# A nanobody against an SCP domain protein from Nematostella vectensis

The binder covered a helical face of an SCP domain-containing protein from the sea anemone Nematostella vectensis, together with the two ends of the target chain. This surface mixed hydrophobic side chains with scattered charges.

Target sequence: MPPLKWDLGLQQAAETWVQHLHATRKLFADPNNKNMGESRYFNTSKSRKYLCVAAVDSWYFQIDKYAKRGYCSRPPYHGDYSIADFVQLMWKNTKDVGIAISGDYVVARFAPRGNIPGQVAANVNCPLLP

Starting nanobody: EVQLVESGGGLVQTGDSLRLSCAASGSGFELYTLAWFRQAPGKQRELVARVLADGSTNYADFAKVRFTISRDTAKQTVYLQMSSLRPEDTAVYYCAVRYLIEPYWGQGTQVTVSS

Co-folded model of the target and the binder:
């Protein structure tokens, strides 16, 4: 999987949404986002020291459910809510990412967006990663 | 970026204990997910254990009772303490780290357990 490149426009979009999540104290998808991948995280730990790493870990470790369902061998048509963040994180055609933090909230935006129905098999392989 | 150097492998007897060490270069060690993998002859590389930045751990089923992963942030080192070793634990053991989704691999250290 090629590395993701940081994109300032995606970061600014993430910043706008994460500030809204922080202000409303709710974790939910941006209803006005039509064209970017989006992952969200709320920190329940006492420390915010590792917030970005904790967010990415929470999205990555959806691989446990993905693998347990046999999807590493037989990819699904579409990633449901419980695996969608992993599917986006591993999406081969996604090239760019931007992440923003406000309080205990983290939002990531991805482009081109992943988790396109019918395209999971072409874009997601289970990695051998720690 | 990140270089990993394993040590502590060798030839041991069934029932012995062995501690593997892996020293990491670079900054940001406290942010890494750290792991040990192994690869036996003719088999695919498999996870043995991992420890996340927050200190939580995951173990393969074969490792849950007999192996312990730990880290020393001051020394930038991850350890695998192996006890009650069996011939089937014979493999090359690889240190691995992940920063976000970027993996880095060590060269491996051979562990051979004789009957």
């Amino acid at each position: 999987m090629p590395p993701l490149k940081w994109d300032l426009g995606l970061q600014q979009a993430a910043e706008t949404w994460v500030q809204h999540l922080h202000a409303t104290r709710k974790l939910f998808a941006d209803p006005n986002n039509k064209n970017m991948g989006e992952s969200r995280y709320f920190n329940t730990s006492k420390s915010r020291k590792y917030l970005c790493v904790a967010a990415v870990d929470s999205w990555y470790f959806q691989i446990d459910k993905y693998a347990k369902r046999g999807y590493c061998s037989r990819p699904p048509y579409h990633g449901d809510y419980s695996i969608a963040d992993f599917v986006q994180l591993m999406w081969k055609n996604t090239k760019d990412v931007g992440i923003a933090i406000s309080g205990d909230y983290v939002v990531a935006r991805f482009a081109p967006r992943g988790n396109i129905p019918g395209q999971v098999a072409a874009n997601v392989n289970c990695p051998l990663l720690p | 970026e990140v270089q990993l150097v394993e040590s502590g492998g060798g030839l041991v007897q069934t029932g012995d204990s062995l501690r593997l060490s892996c020293a990491a270069s670079g900054s940001g060690f406290e942010l890494y997910t750290l792991a040990w993998f192994r690869q036996a002859p003719g088999k695919q590389r498999e996870l043995v254990a991992r420890v996340l930045a927050d200190g939580s751990t995951n173990y393969a089923d074969f490792a849950k009772v007999r192996f312990t992963i730990s880290r020393d942030t001051a020394k930038q080192t991850v350890y695998l303490q192996m006890s009650s070793l069996r011939p089937e634990d014979t493999a090359v053991y690889y240190c691995a780290v992940r920063y976000l989704i970027e993996p880095y691999w060590g060269q491996g250290t051979q562990v051979t357990v004789s009957s």

All structures and effects described here came from computational prediction, and none was confirmed by experiment. Each round mutated the working design, the best binder up to that point, and was compared with it. Residues are numbered sequentially along each chain, not by an antibody scheme, and belong to the binder unless assigned to the target.

## The helical face and the C-terminal tail

Round 1 combined L52T and D54E in CDR2, and predicted affinity rose. L52 had lain against target D57 and F61, and the smaller threonine kept only F61. D54 had no steady partner, whereas the longer glutamate hydrogen-bonded to target S45 and rested against target Y50. That extra reach may have helped, although neither mutation was tested alone. Both entered the working design.

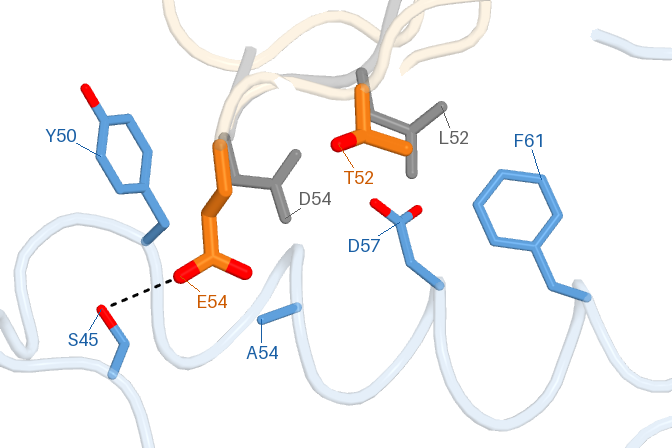
L52T and D54E near target S45, Y50, D57 and F61, with old side chains in gray, new ones in orange and target residues in blue. These views use one predicted model apiece and draw its polar contacts as dashes; the text follows the consensus of the predictions, so the two can differ.

In round 2, A96F and R98G in CDR3 made the modelled interface deteriorate sharply. R98 had formed a salt bridge with target D57, lain against target Y60, L129 and P130, and hydrogen-bonded to the P130 backbone. Glycine merely grazed Y60. Position 96 exchanged a faint touch on target P130 for packing against target Y60 and F61, and the binder settled differently. Either the lost arginine or the added bulk could have been responsible.

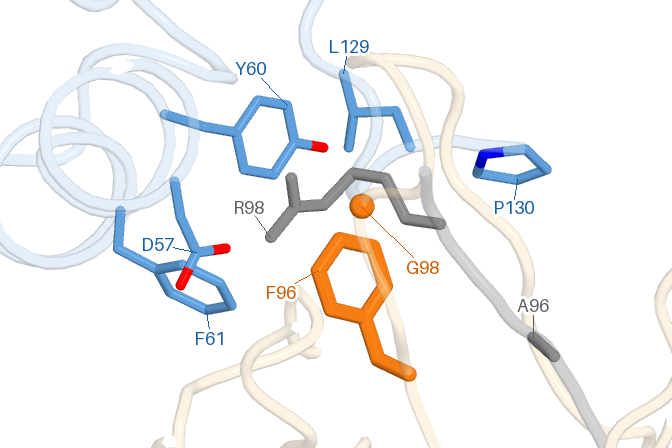
A96F and R98G near target D57, Y60, F61, L129 and P130.

E30D in CDR1, tested in round 3, was predicted to be neutral. The shorter acid preserved the salt bridge with target K49, suggesting that side-chain length mattered little here. The working design kept E30.

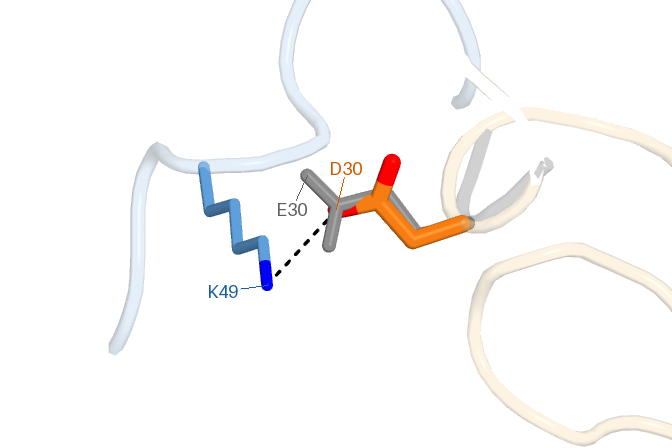
E30D beside target K49.

Round 4 introduced P103E in CDR3, and predicted affinity fell. Glutamate retained the proline's contact with target L129 and added hydrogen bonds to the backbone of target L128 and L129. However, R45 lost its packing against target L128, and R98 against target P130. Proline's rigidity may have suited this hydrophobic tail better than a flexible, charged side chain.

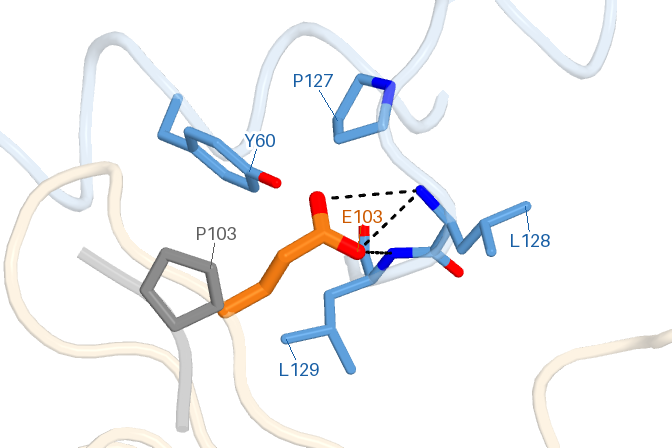
P103E beside target P127, L128 and L129.

With R98F and L100Q, both in CDR3, round 5 gave much lower predicted affinity. The binder could not be placed reliably, so no new contacts could be read. The pair removed both the charge that had met target D57 and the hydrophobic leucine that had covered target V53 and V56.

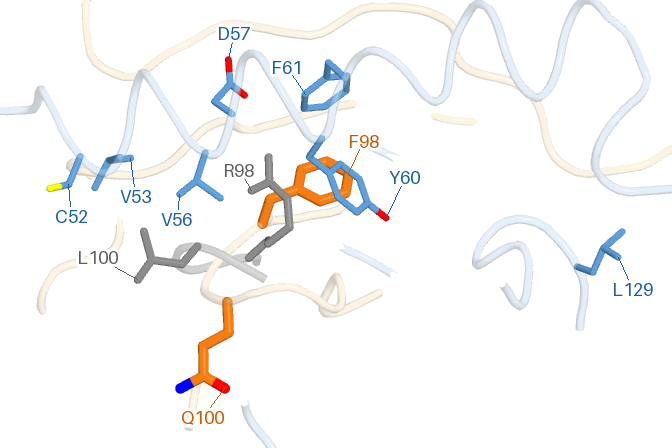
R98F and L100Q with target V53, V56, D57, Y60 and L129.

## Where CDR1 and CDR3 meet the target

V97F in CDR3 was predicted to be beneficial in round 6. Valine and phenylalanine alike only brushed target P130, so direct contact did not explain the gain. In CDR1, T33 left target P130 and gained a hydrogen bond to target D57, Y32 met target V53, and L31 moved from target V53 to K49. The ring may have acted indirectly by repositioning that loop. F97 was carried forward.

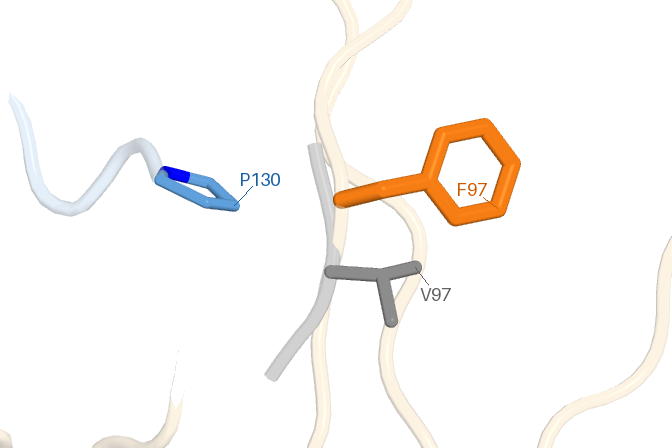
V97F near target P130.

The modelled interface deteriorated in round 7 with A35G in CDR1. The alanine methyl group had rested against target P130, which glycine scarcely reached, and the CDR1 contacts gained in round 6 disappeared. Even this small side chain seemed to help seat the binder on the target's tail.

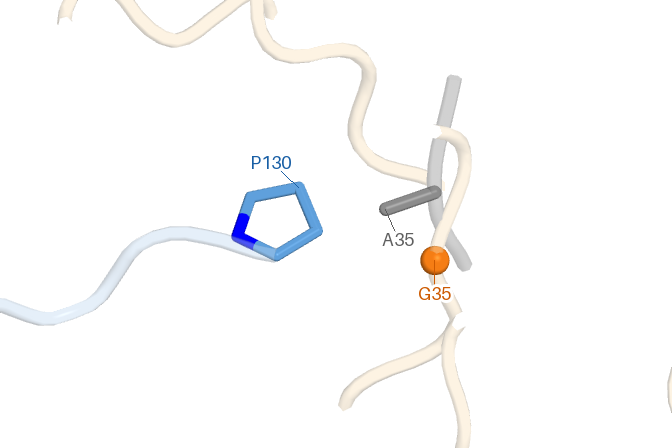
A35G beside target P130.

Round 8 tested L100A in CDR3, and predicted affinity fell steeply. Leucine had by then been lying against target L4 and V56, whereas alanine made only marginal contact with V56. Neighbouring I101 also lost target L4, and Y32 lost target V53. The shorter side chain probably left hydrophobic surface uncovered.

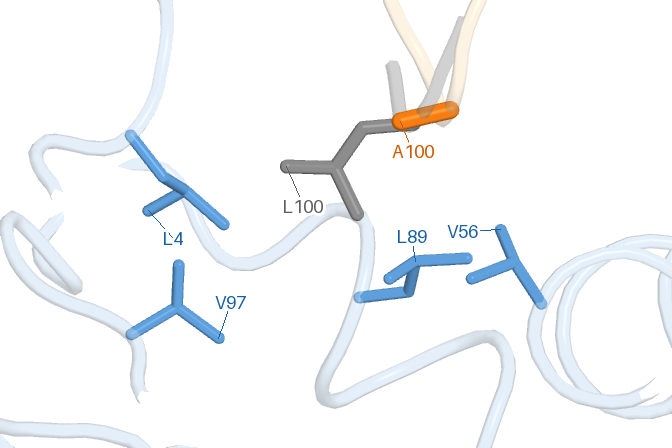
L100A facing target L4, V56, L89 and V97.

Predicted affinity was lower after F97M, the CDR3 mutation of round 9. Methionine, like phenylalanine, hardly reached target P130, but the CDR1 contacts that had arrived with F97 were lost, including the hydrogen bond from T33 to target D57. A rigid ring apparently supported that arrangement better than either valine or a flexible chain.

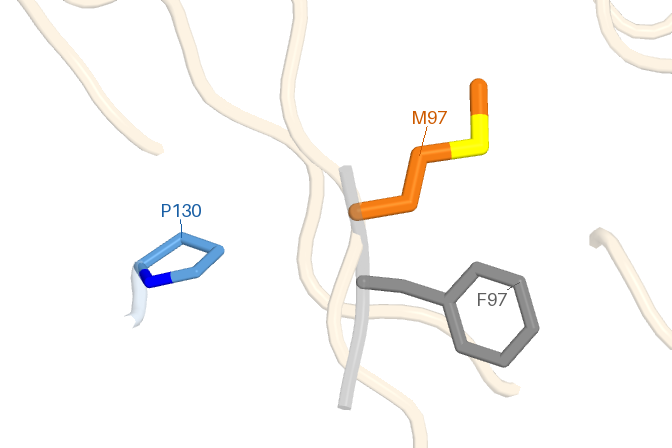
F97M near target P130.

Round 10 paired E30N in CDR1 with L100W in CDR3, and the modelled interface improved. Position 30 was peripheral by this stage: glutamate had only skimmed target K49 and Y50, and asparagine skimmed Y50. Tryptophan kept the leucine's contacts with target L4 and V56 and extended to target L89, V97, I99 and F110. Filling this hydrophobic pocket was the likelier source of the gain, though the mutations were not separated. Both joined the working design.

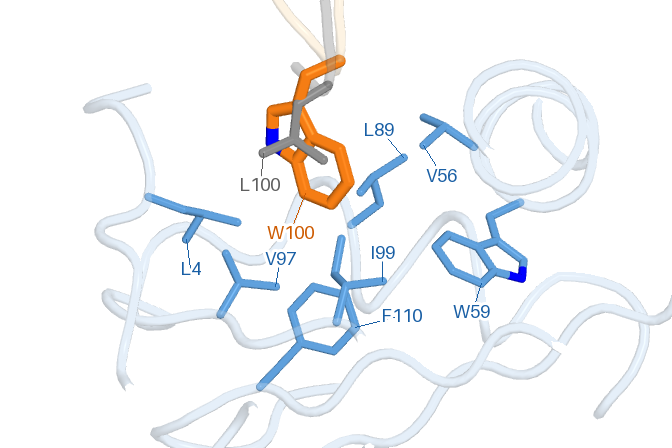
L100W among target L4, V56, W59, L89, V97, I99 and F110.

## The acidic residues of the helix and the adjoining pocket

In round 11, N58Y in CDR2 left predicted affinity essentially unchanged. Tyrosine lay against target D64, which asparagine had only grazed, while A35 lost its contact with target P130. The added contact brought no evident net benefit, and N58 was retained.

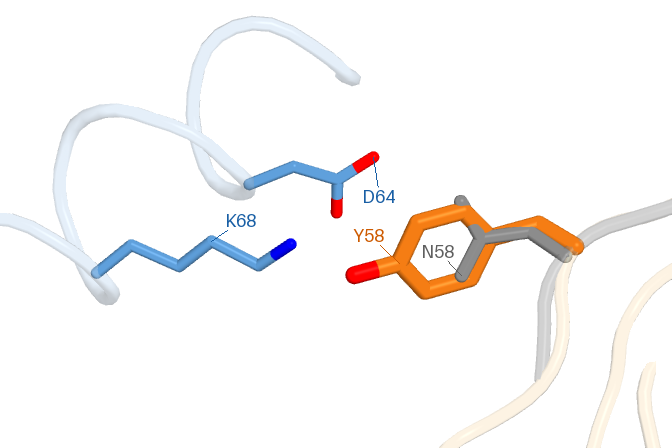
N58Y near target D64 and K68.

R98L in CDR3 was predicted to be strongly deleterious in round 12. Leucine kept the contact with target Y60 but could supply neither the salt bridge to target D57 nor the hydrogen bond to the target P130 backbone. The binder changed position, and A35, F37 and A96 all came away from P130. Tested alone, this mutation suggested that the long, charged arginine anchored the binder to both helix and tail.

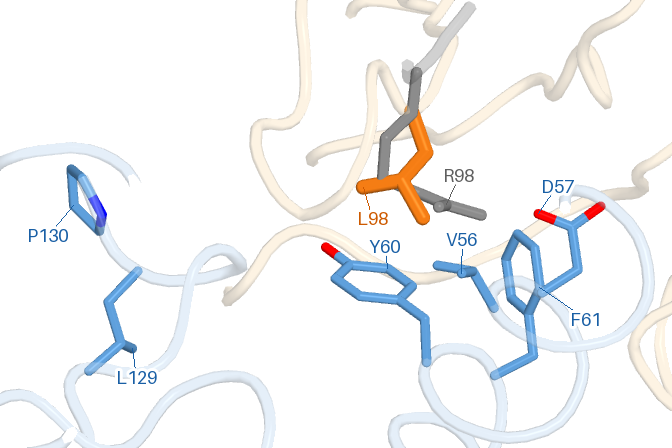
R98L with target D57, Y60, F61, L129 and P130.

Round 13 brought together T33V in CDR1 and W100L in CDR3, and predicted affinity dropped markedly. Valine, similar in shape to threonine but without a hydroxyl, kept target F61 and gained target P130 while losing the hydrogen bond to target D57. Leucine reached only target V53 and V56, vacating the deeper pocket. Either loss could have contributed.

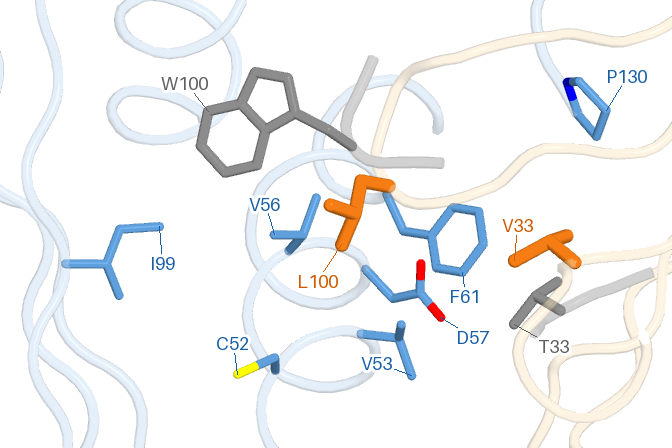
T33V and W100L near target V53, V56, D57, F61, I99 and P130.

The CDR1 pair L31T and T33V made the modelled interface deteriorate severely in round 14. The shorter residue at position 31 kept target Y50 but lost target K49, and V33 again traded the bond to target D57 for contact with target P130. Y32 also left target V53. The decline occurred with W100 in place, pointing to a role for CDR1 without assigning it to either mutation.

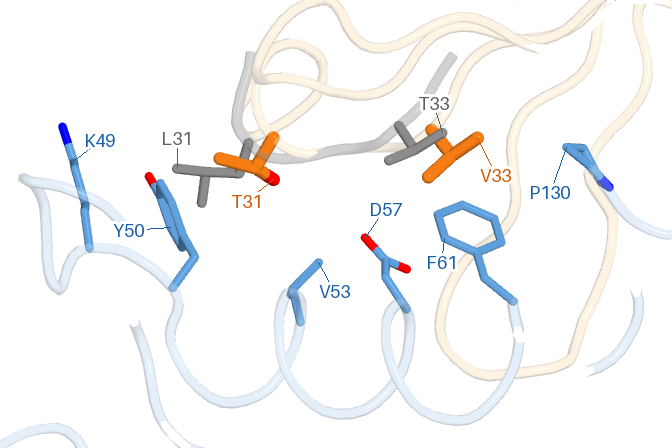
L31T and T33V near target K49, Y50, D57, F61 and P130.

In round 15, F97V and W100L restored the original CDR3 residues, and predicted affinity was far lower. Position 97 stayed at the margin of target P130, while leucine retained only target V56 from the tryptophan's pocket. A new hydrogen bond from N58 to target D64 did not compensate. The result agreed with rounds 6 and 10 but did not apportion the loss.

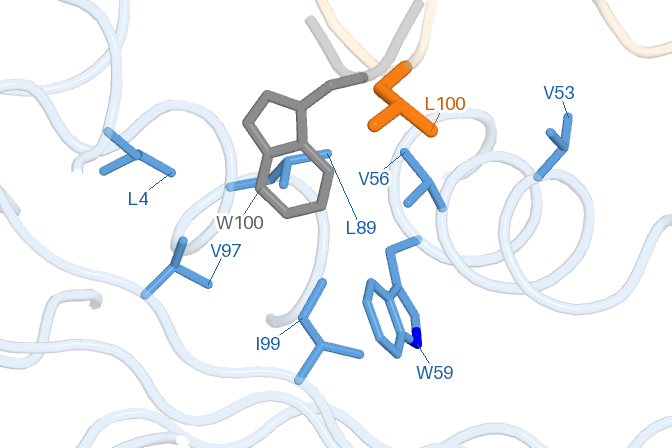
W100L facing target L4, V56, L89, V97 and I99.

Round 16 combined T33I in CDR1 with R98S in CDR3, a pair predicted to be highly deleterious. No dependable binding arrangement emerged. Isoleucine lacked the hydroxyl and serine the charge and length that had engaged target D57, so losing both partners of that aspartate was a plausible cause.

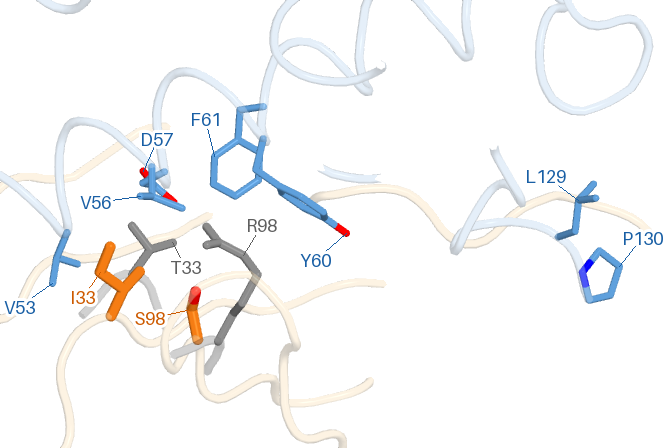
T33I and R98S with target D57, Y60, F61 and P130.

T33Y in CDR1 followed in round 17, and predicted affinity fell substantially. Tyrosine lay against target D57, F61 and P130 and hydrogen-bonded to the P130 backbone, but the threonine's bond to D57 was gone. R98 also lost target L129, and R45 lost target L128. The ring probably crowded a site better suited to a small hydroxyl-bearing residue.

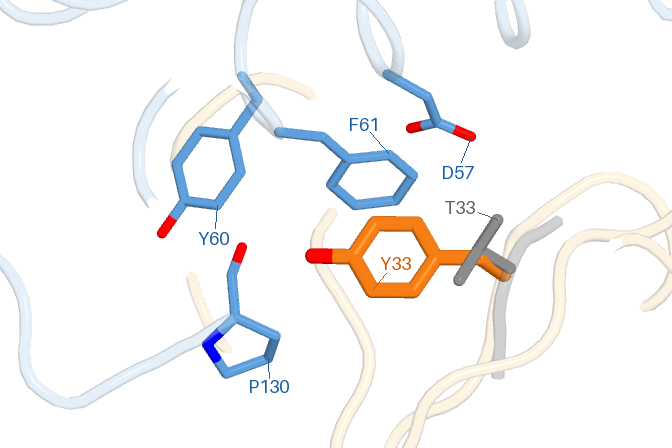
T33Y beside target D57, Y60, F61 and P130.

## What the target asks of a binder

The best design came from round 10 and carried E30N, L52T, D54E, V97F and L100W. Its predicted affinity was much higher than that of the starting nanobody, and its interface was modelled with confidence.

Final nanobody: EVQLVESGGGLVQTGDSLRLSCAASGSGFNLYTLAWFRQAPGKQRELVARVTAEGSTNYADFAKVRFTISRDTAKQTVYLQMSSLRPEDTAVYYCAFRYWIEPYWGQGTQVTVSS

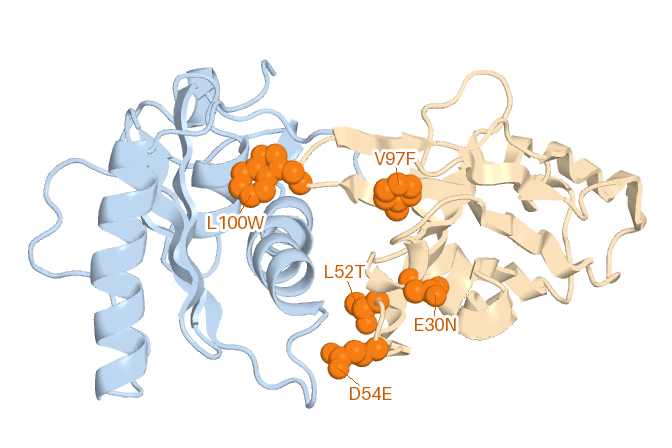
The final complex, with the target in pale blue, the binder in pale orange and side chains that differ from the start as orange spheres.

The predictions favored arginine at position 98, linking target D57 to the C-terminal tail, and a small hydrogen-bonding threonine at 33 beside the same aspartate. They favored a large hydrophobic side chain at 100, with tryptophan reaching the pocket of target L4, V56, L89, V97, I99 and F110. Phenylalanine was preferred at 97, apparently for its effect on CDR1.

Around these positions, the favored design covered the target's tail with nonpolar A35, F37, P103 and W105, reached target S45 with E54, and paired R50 with target D64. Positions 30 and 58 tolerated the substitutions tried. The predictions argued against replacing R98, shrinking position 100 or 35, putting a bulky or purely hydrophobic residue at 33, and exchanging P103 for an acid. New contacts did not help when they came at the expense of those around target D57 and the tail.